Student: The target is a GNAT family N-acetyltransferase, or possibly one domain of it.

Target sequence: MSDMSLRLATADDRPAVERLWLMFRHDLSGFMGVLPNPDGTFRSERLDAAFTEAGWVPYLFVREERPVGFAFVRGIDGPTRVMNSFFVVRGVRREGLGSGAVREIVGRHPGSWEIAFQYENEPAVRFWRRVAAELAPDAWSEETRPVPDRPDHTPDVWISFRAGSAAGESLPHGDSVSQVSRRDR

Starting minibinder: MPNLKSEEDIRAFLARFPELRKRPGFSDLLTNADLDALRAFGSPEAQEVLRWLKERMYYRAYVQ

Predicted starting complex, target first:
């Protein structure tokens, strides 16, 4: 079966991730209103941070040995993990594939989590609310946060929840005591 | 739109940065080439711009 799997991205993956980054930024530009750089690229400081900054982890999504997406997680050295960037190419974008990758990533980094999206990105709004409800039934929350540099933008939606054990375990019930659990910490 | 190709461009930009940073969305006008130029220039003022941009990475996240 042509399942999507994930692994840590390495320096050798960087050229492929850069091209996926371009596809991702193109999709975002439909509601963000940001133009490419004069050379046709997009600003890449988050991509750079994913490979170089402490507390960031780059994941590559692979299907049949082909790169099909990525995730950049940040804050793994502190109290709260953030899904800073998440992208799956349209050719394999279906319900279930993305949520499986999220579940596996969250399971690898137990603790407090935040995920953010823009309200104009309607597919993301539906997807992430569903994922949060699956990961932390009745124990996730959301709020809006103004964007300091863009008072002209609708505030971002931020979802918060806690993650327990490694991939495959339900969060609020059955949290592993061998993992960092937020129930008492 | 910045277009930092020379040390003169960089110095002029750095002198104006306290005003430019107040404009909503100004950070989006800097390109990768501008950031590379600021890194290579390396002055404390250029480093302050780069820190300012880095801090903004933590205000948002994007998913698709």
């Amino acid at each position: 079966m042509s399942d999507m799997s994930l692994r840590l991205a390495t320096a050798d993956d960087r050229p492929a991730v850069e091209r996926l980054w371009l596809m991702f930024r193109h999709d975002l530009s439909g509601f963000m209103g940001v133009l490419p750089n004069p050379d046709g690229t997009f600003r890449s400081e988050r991509l750079d941070a994913a490979f170089t900054e402490a507390g960031w982890v780059p994941y590559l999504f692979v299907r049949e040995e082909r790169p099909v997406g990525f995730a950049f997680v940040r804050g793994i050295d502190g109290p709260t993990r953030v899904m800073n960037s998440f992208f799956v190419v349209r050719g394999v974008r279906r319900e279930g594939l993305g949520s499986g990758a999220v579940r596996e990533i969250v399971g690898r980094h137990p603790g407090s989590w935040e995920i953010a999206f823009q309200y104009e990105n309607e597919p993301a709004v539906r997807f992430w609310r569903r994922v949060a409800a699956e990961l932390a039934p009745d124990a996730w929350s959301e709020e809006t946060r103004p964007v300091p540099d863009r008072p002209d933008h609708t505030p971002d939606v931020w979802i918060s929840f806690r993650a327990g054990s490694a991939a495959g375990e339900s969060l609020p019930h059955g949290d592993s005591v061998s993992q960092v659990s937020r129930r008492d910490r | 739109m910045p277009n930092l190709k020379s040390e003169e461009d960089i110095r002029a930009f750095l002198a104006r940065f306290p005003e430019l940073r107040k404009r909503p969305g100004f950070s989006d006008l800097l390109t990768n080439a501008d950031l590379d130029a600021l890194r290579a220039f390396g002055s404390p003022e250029a480093q302050e711009v780069l820190r300012w941009l880095k801090e903004r990475m933590y205000y948002r996240a994007y998913v698709q």

Tutor: Every structure and outcome here is predicted, and none rests on a binding measurement.

Student: What happens with L35D in the binder's second helix and Y59I in its third?

Tutor: Predicted binding is much weaker. Binder Leu35 only grazes target Arg43, and Tyr59 rests against target Pro148. The candidate has no reliable pose, so its contacts cannot explain the drop.

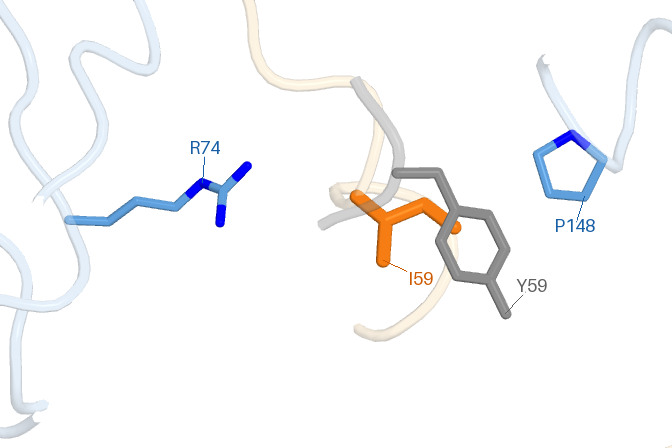
Y59I overlaid on the earlier pose near target Arg74 and Pro148, with old side chains gray, new ones orange and target residues blue. Dashes in these pictures mark polar contacts in a single prediction; the discussion ignores those that don't recur across predictions.

Student: And W52N with R56N, both in the third helix?

Tutor: Predicted affinity is lower. Neither residue at binder position 52 makes steady contact. Binder Asn56 still touches target Asp149 but, being neutral, loses arginine's salt bridge. Backbone hydrogen bonds to target Asp149 and Arg74 also disappear, which may contribute.

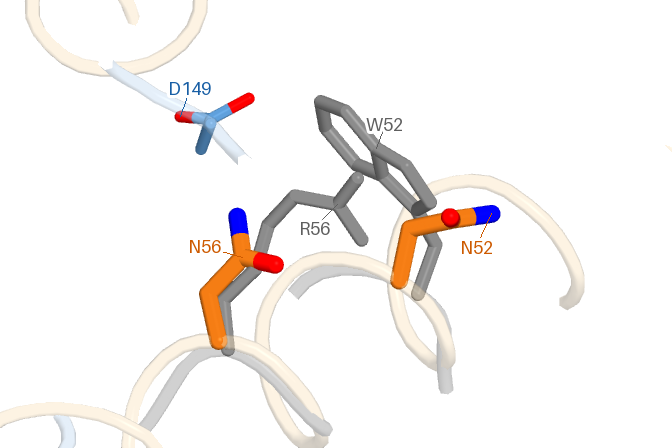
R56N and W52N, shown with target Asp149.

Student: How about M57E in that helix, with Y62A in the C-terminal tail?

Tutor: That is a far poorer predicted binder. Binder Met57 lies against target Glu45, Arg46 and Ala49, whereas glutamate scarcely reaches Arg46. Binder Tyr62 fits among target Leu28, Met32, Arg46 and Gln118, with backbone hydrogen bonds to Asn84 and Phe86; alanine keeps only Leu28. Lost packing at either position could be responsible.

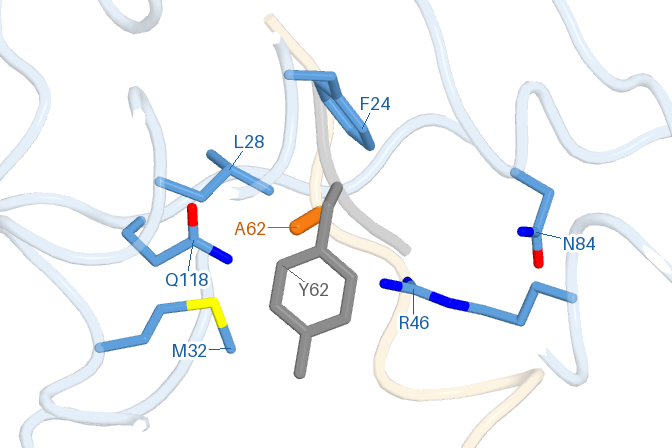
Y62A, shown with target Phe24, Leu28, Met32, Arg46, Asn84 and Gln118.

Student: What about K54R in the third helix and A61V in the tail?

Tutor: Predicted affinity is about the same. Binder Arg54 preserves lysine's salt bridge to target Glu53. The larger Val61 extends alanine's packing on target Asn84 to Ala116 and Trp158, but binder Tyr58 loses hold of target Trp56. Gains and losses may cancel, and the starting sequence remains the working design.

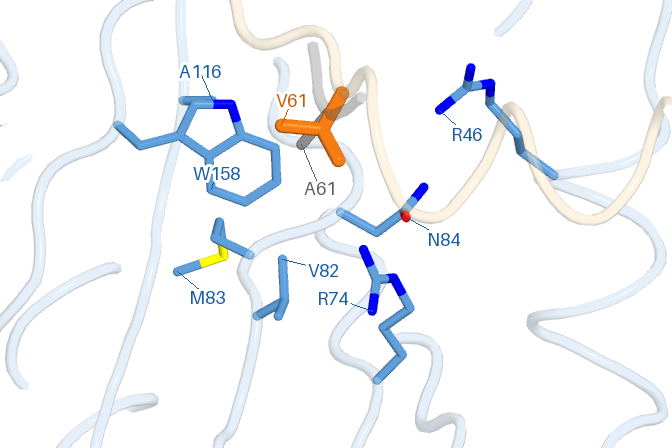
A61V, shown with target Asn84, Ala116, Trp158 and nearby residues.

Student: Suppose the binder takes P24G in a loop and R60N at the start of the tail?

Tutor: The pair is predicted to be very harmful. Glycine gives up the packing of binder Pro24 on target Pro151. Binder Arg60 forms a salt bridge with target Asp156, touches Val147 and hydrogen-bonds to His153, Arg46 and Arg74. Short, neutral asparagine retains only the backbone bond to Arg46, so reach and charge may both matter.

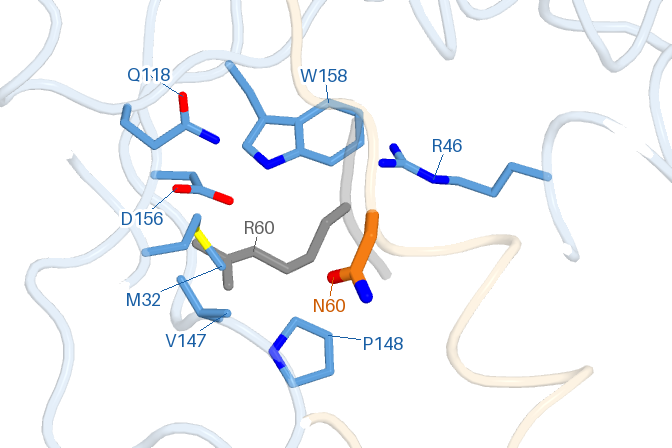
R60N, shown with target Arg46, Val147, Asp156 and nearby residues.

Student: And Y58R in the third helix, together with R60E?

Tutor: Predicted binding falls sharply. Binder position 58 leaves target Trp56 and Arg74; its new arginine lies against Met32 and Gln118 and takes over the Asp156 salt bridge. Binder Glu60 only brushes the target. Apparently, supplying the positive charge from another position cannot replace the original arrangement.

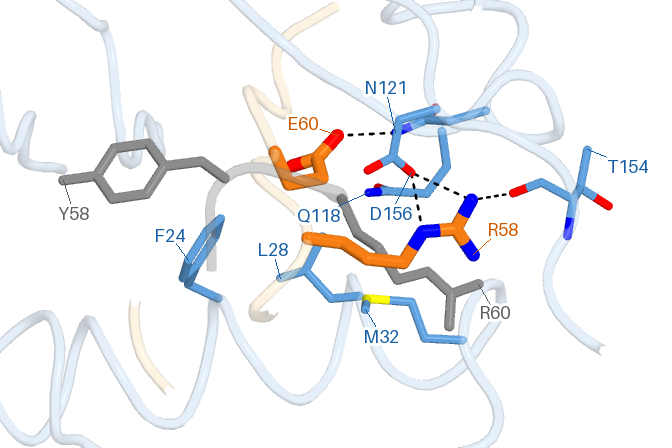
R60E and Y58R, with the old binder overlaid on the new pose, near target Met32, Gln118 and Asp156.

Student: What do N32Y, in the second helix, and R56K do?

Tutor: They give much lower predicted affinity, and no trustworthy pose. Binder Asn32 hydrogen-bonds to target Ser44 and the Phe42 backbone, where a bulky ring may not fit. Lysine keeps the charge that binder Arg56 offers target Asp149, so I suspect the tyrosine more, though neither edit is isolated.

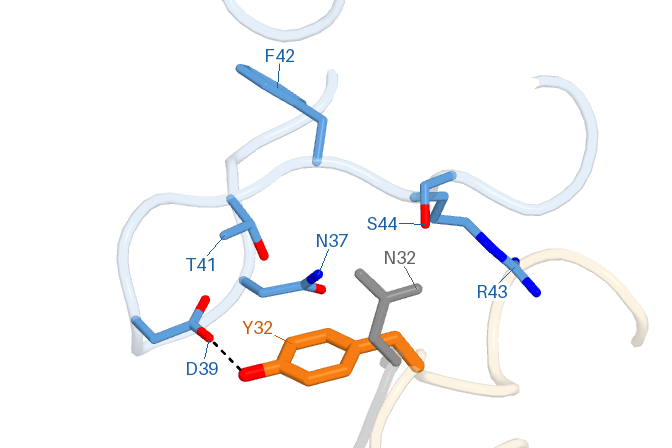
N32Y, shown with target Asn37, Phe42, Arg43 and Ser44.

Student: How does the binder take T31W, just before the second helix, with Y58W?

Tutor: It becomes a much poorer predicted binder, with no dependable placement. Binder Thr31 sits against target Asn37 and Pro38, while Tyr58 touches Arg74 and Trp56, hydrogen-bonding to the latter. Tryptophan might crowd either site.

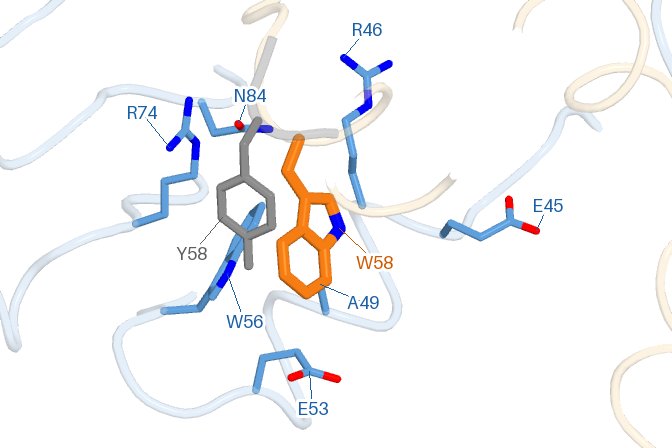
Y58W, shown with target Trp56, Arg74 and nearby residues.

Student: What about Y62E and V63T in the tail?

Tutor: Together they are predicted to be harmless, with no clear gain, so neither is kept. Binder Glu62 trades much of tyrosine's packing for salt bridges to target Arg25 and Arg46. Thr63 keeps valine's contacts with target Phe86 and Trp128, loses Phe117, and hydrogen-bonds to Trp128 and the Ala116 backbone. These polar contacts plausibly compensate for the lost packing.

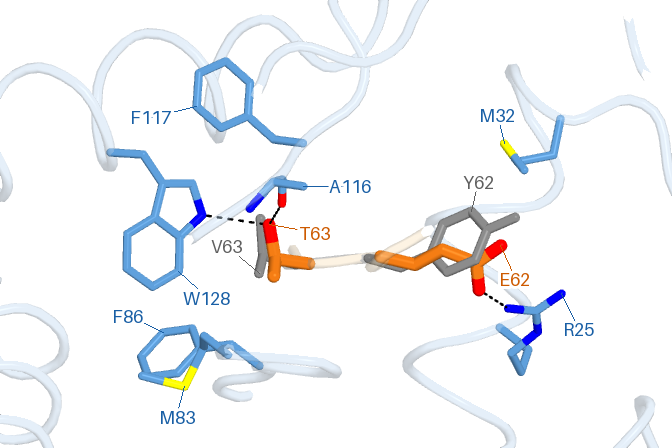
V63T and Y62E, shown with target Arg25, Met32, Phe86, Ala116 and Trp128.

Student: And L30D with T31M, in the loop before the second helix?

Tutor: Predicted binding is far weaker, and the pose is uncertain. Binder Leu30 bonds to target Arg43 through its backbone, which aspartate could also do in principle. Methionine replaces the compact threonine beside target Pro38. These contacts leave the cause unclear.

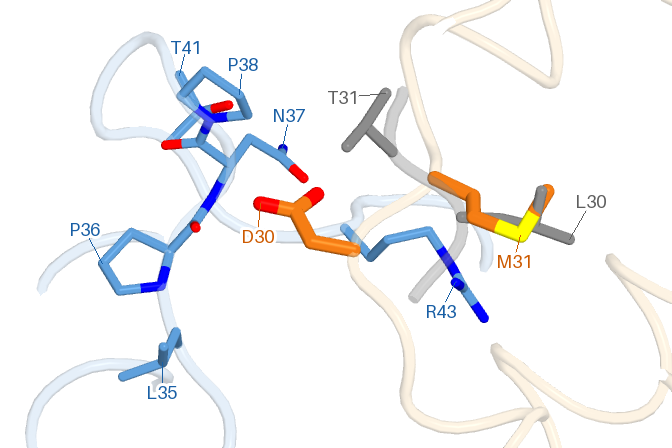
T31M and L30D overlaid on the earlier pose near target Asn37, Pro38 and Arg43.

Student: What comes of K54Y and R56H?

Tutor: Predicted affinity is much lower. Binder Tyr54 rests on target Glu45 and His56 on target Pro148, replacing the salt bridges to Glu53 and Asp149. Binder Thr31, Met57 and Tyr58 lose contacts too. Despite a new bridge from binder Arg39 to target Asp48, the disturbance seems to spread.

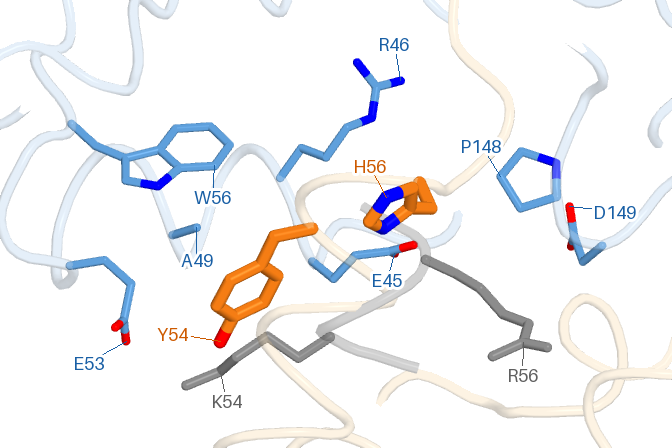
R56H and K54Y, shown with target Glu45, Glu53, Pro148 and Asp149.

Student: And if N32Y comes with Y62K?

Tutor: That candidate is a far poorer predicted binder and has no credible pose. Both candidates with binder Tyr32 behave this way, which strengthens the suspicion of crowding by target Ser44. Binder Lys62 might also be repelled by target Arg25 and Arg46.

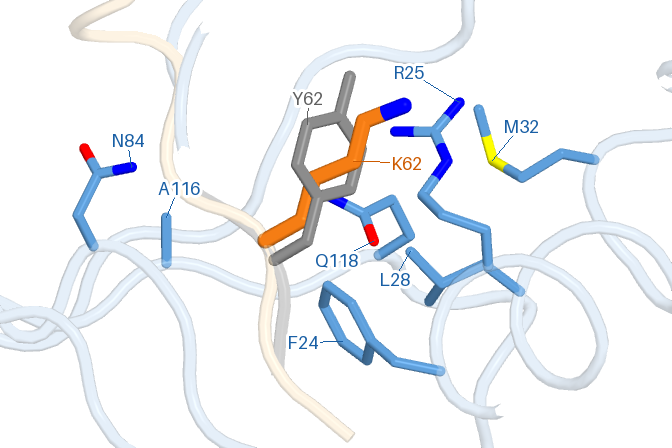
Y62K, shown with target Phe24, Arg25, Leu28 and Met32.

Student: How do Y59E and Y62L fare?

Tutor: Predicted binding is stronger, and this becomes the working design. Binder Glu59 touches target Pro148 just as tyrosine does. Leu62 gives up target Gln118 and the Phe86 backbone bond, but keeps Leu28, Met32, Arg46 and the Asn84 bond, and adds Phe24. Leucine probably suits this largely hydrophobic pocket, though the credit cannot be split between the edits.

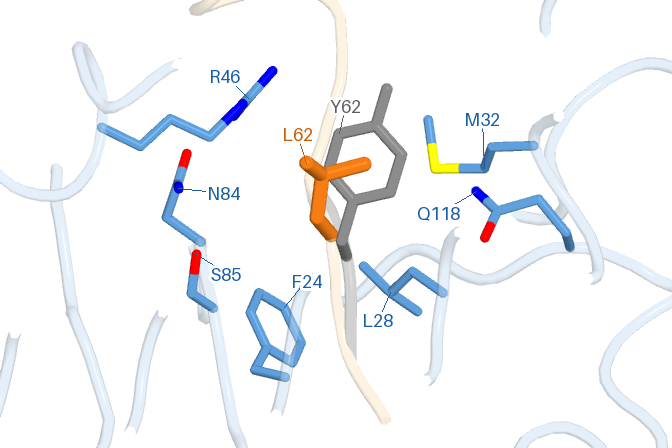
Y62L, shown with target Phe24, Leu28, Met32, Arg46 and Asn84.

Student: On that working design, what about N32D and R56M?

Tutor: Predicted affinity is higher, so both are carried forward. Binder Asp32, similar in size to asparagine, keeps the bonds to target Ser44 and loses the one to Phe42. It adds a side-chain hydrogen bond to Asn37 and packing on Asn37 and Arg43, despite the like charge of nearby Glu45. Binder Arg56 by now only rests on target Pro148; methionine covers Asp149 as well. Binder Phe26 and Ser27 also gain hydrogen bonds to Asp149, so a snugger fit along both target loops may explain the gain.

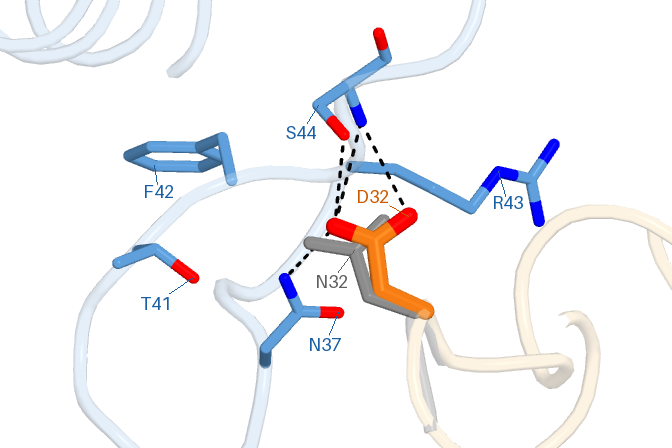
N32D, shown with target Asn37, Phe42, Arg43 and Ser44.

Student: What do the loop edit G25E and the tail edit L62D do?

Tutor: They are predicted to be very harmful. Binder Glu25 hydrogen-bonds to target His153, but glycine's backbone bonds to Asp149 vanish, along with those from binder Phe26 and Ser27. Binder Asp62 bridges to target Arg25 and Arg46 while keeping only Leu28 of leucine's packing. Since glutamate at 62 is tolerated in an earlier pair, the disrupted loop or aspartate's shorter reach is a likelier cause than the charge at 62.

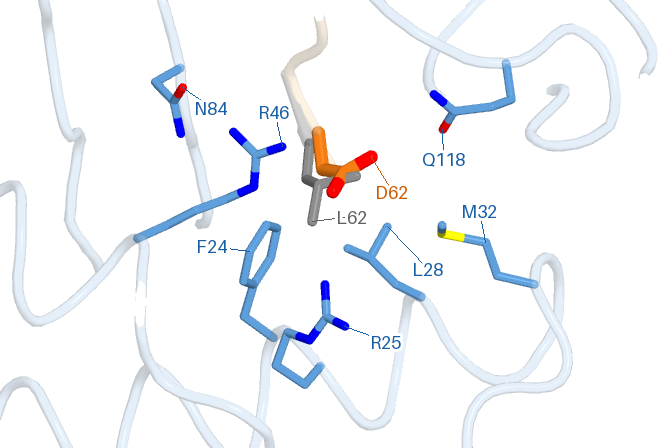
L62D, shown with target Phe24, Arg25, Leu28, Met32 and Arg46.

Student: And F26H with L62S?

Tutor: Predicted binding is much weaker. Binder His26 loses phenylalanine's backbone bond to target Asp149 and hardly meets it. Ser62 keeps the target Asn84 backbone bond and adds a hydrogen bond to Gln118, but loses all of leucine's packing. An underfilled pocket and a loosened loop could both contribute.

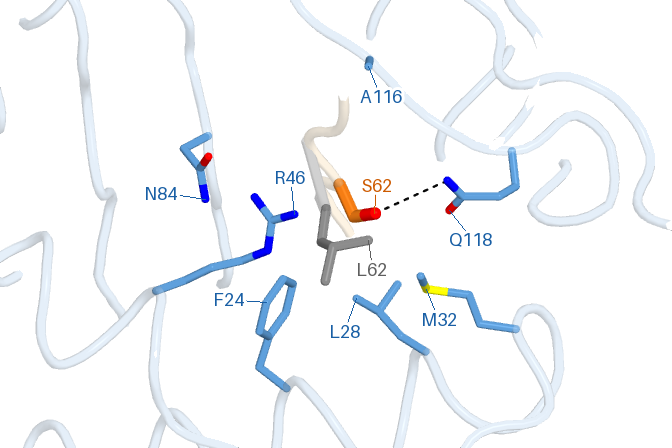
L62S, shown with target Phe24, Leu28, Met32, Asn84 and Gln118.

Student: What about P24L and T31S?

Tutor: Predicted affinity drops steeply, and no convincing pose emerges. Binder Pro24 and Thr31 rest on target Pro151 and Pro38, respectively. Leucine lacks proline's backbone rigidity and serine lacks threonine's methyl group, so loop shape or packing might suffer.

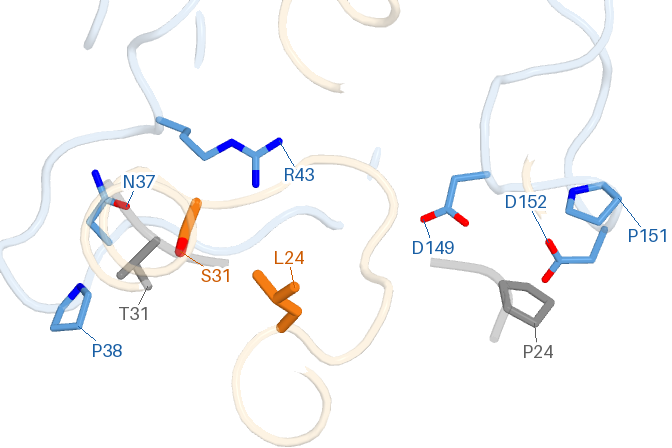
T31S and P24L overlaid on the earlier pose near target Pro38 and Pro151.

Student: And G25W with R60L?

Tutor: This is a much poorer predicted binder, without a reliable pose. Tryptophan may prevent the close backbone approach of binder Gly25 to target Asp149. Leucine cannot reproduce the salt bridge from binder Arg60 to target Asp156.

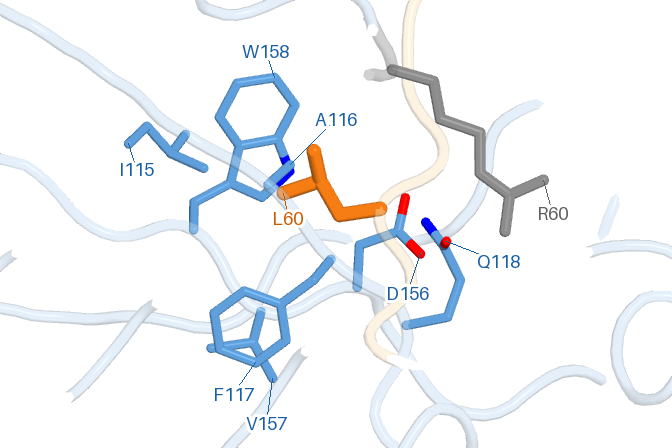
R60L overlaid on the earlier pose near target Gln118, Asp156 and Trp158.

Student: Which design is best overall?

Tutor: The one carrying N32D, R56M, Y59E and Y62L. Its predicted binding is far stronger than the starting design's, and its interface is modelled with confidence.

Final sequence: MPNLKSEEDIRAFLARFPELRKRPGFSDLLTDADLDALRAFGSPEAQEVLRWLKEMMYERALVQ

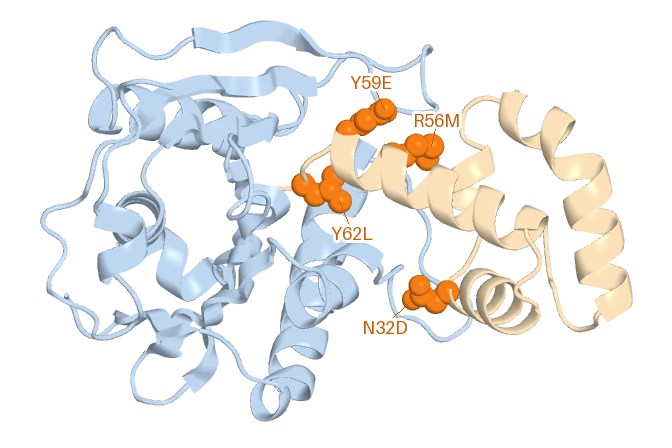
The whole final complex, with the target pale blue, the binder pale orange and side chains that differ from the start as orange spheres.

Student: So what does this target want from a binder?

Tutor: Every candidate pairs two edits, so preferences at single positions are inferences. In the binder's tail, the predictions favor Arg60 reaching target Asp156, and leucine at 62 among target Phe24, Leu28, Met32 and Arg46, with glutamate tolerated alongside Thr63. Valine or threonine suits 63, beside target Phe86 and Trp128, and alanine or valine suits 61. The backbones of binder Leu62 and Gln64 pair with target Asn84 and Phe86.

In the third helix, they favor a positive residue at 54 for target Glu53, Met56 and Glu59 against target Pro148, Met57 against target Arg46, and Tyr58 on target Trp56 and Arg74. Earlier in the binder, they favor Pro24, Gly25, Phe26 and Ser27 along the target loop bearing Asp149, Thr31 on target Pro38, and a small hydrogen-bonding residue at 32, preferably aspartate, beside target Asn37 and Ser44.

The predictions argue against bulky side chains at binder positions 25, 31 and 32, replacing Tyr58 or Arg60, and short or positively charged side chains at 62.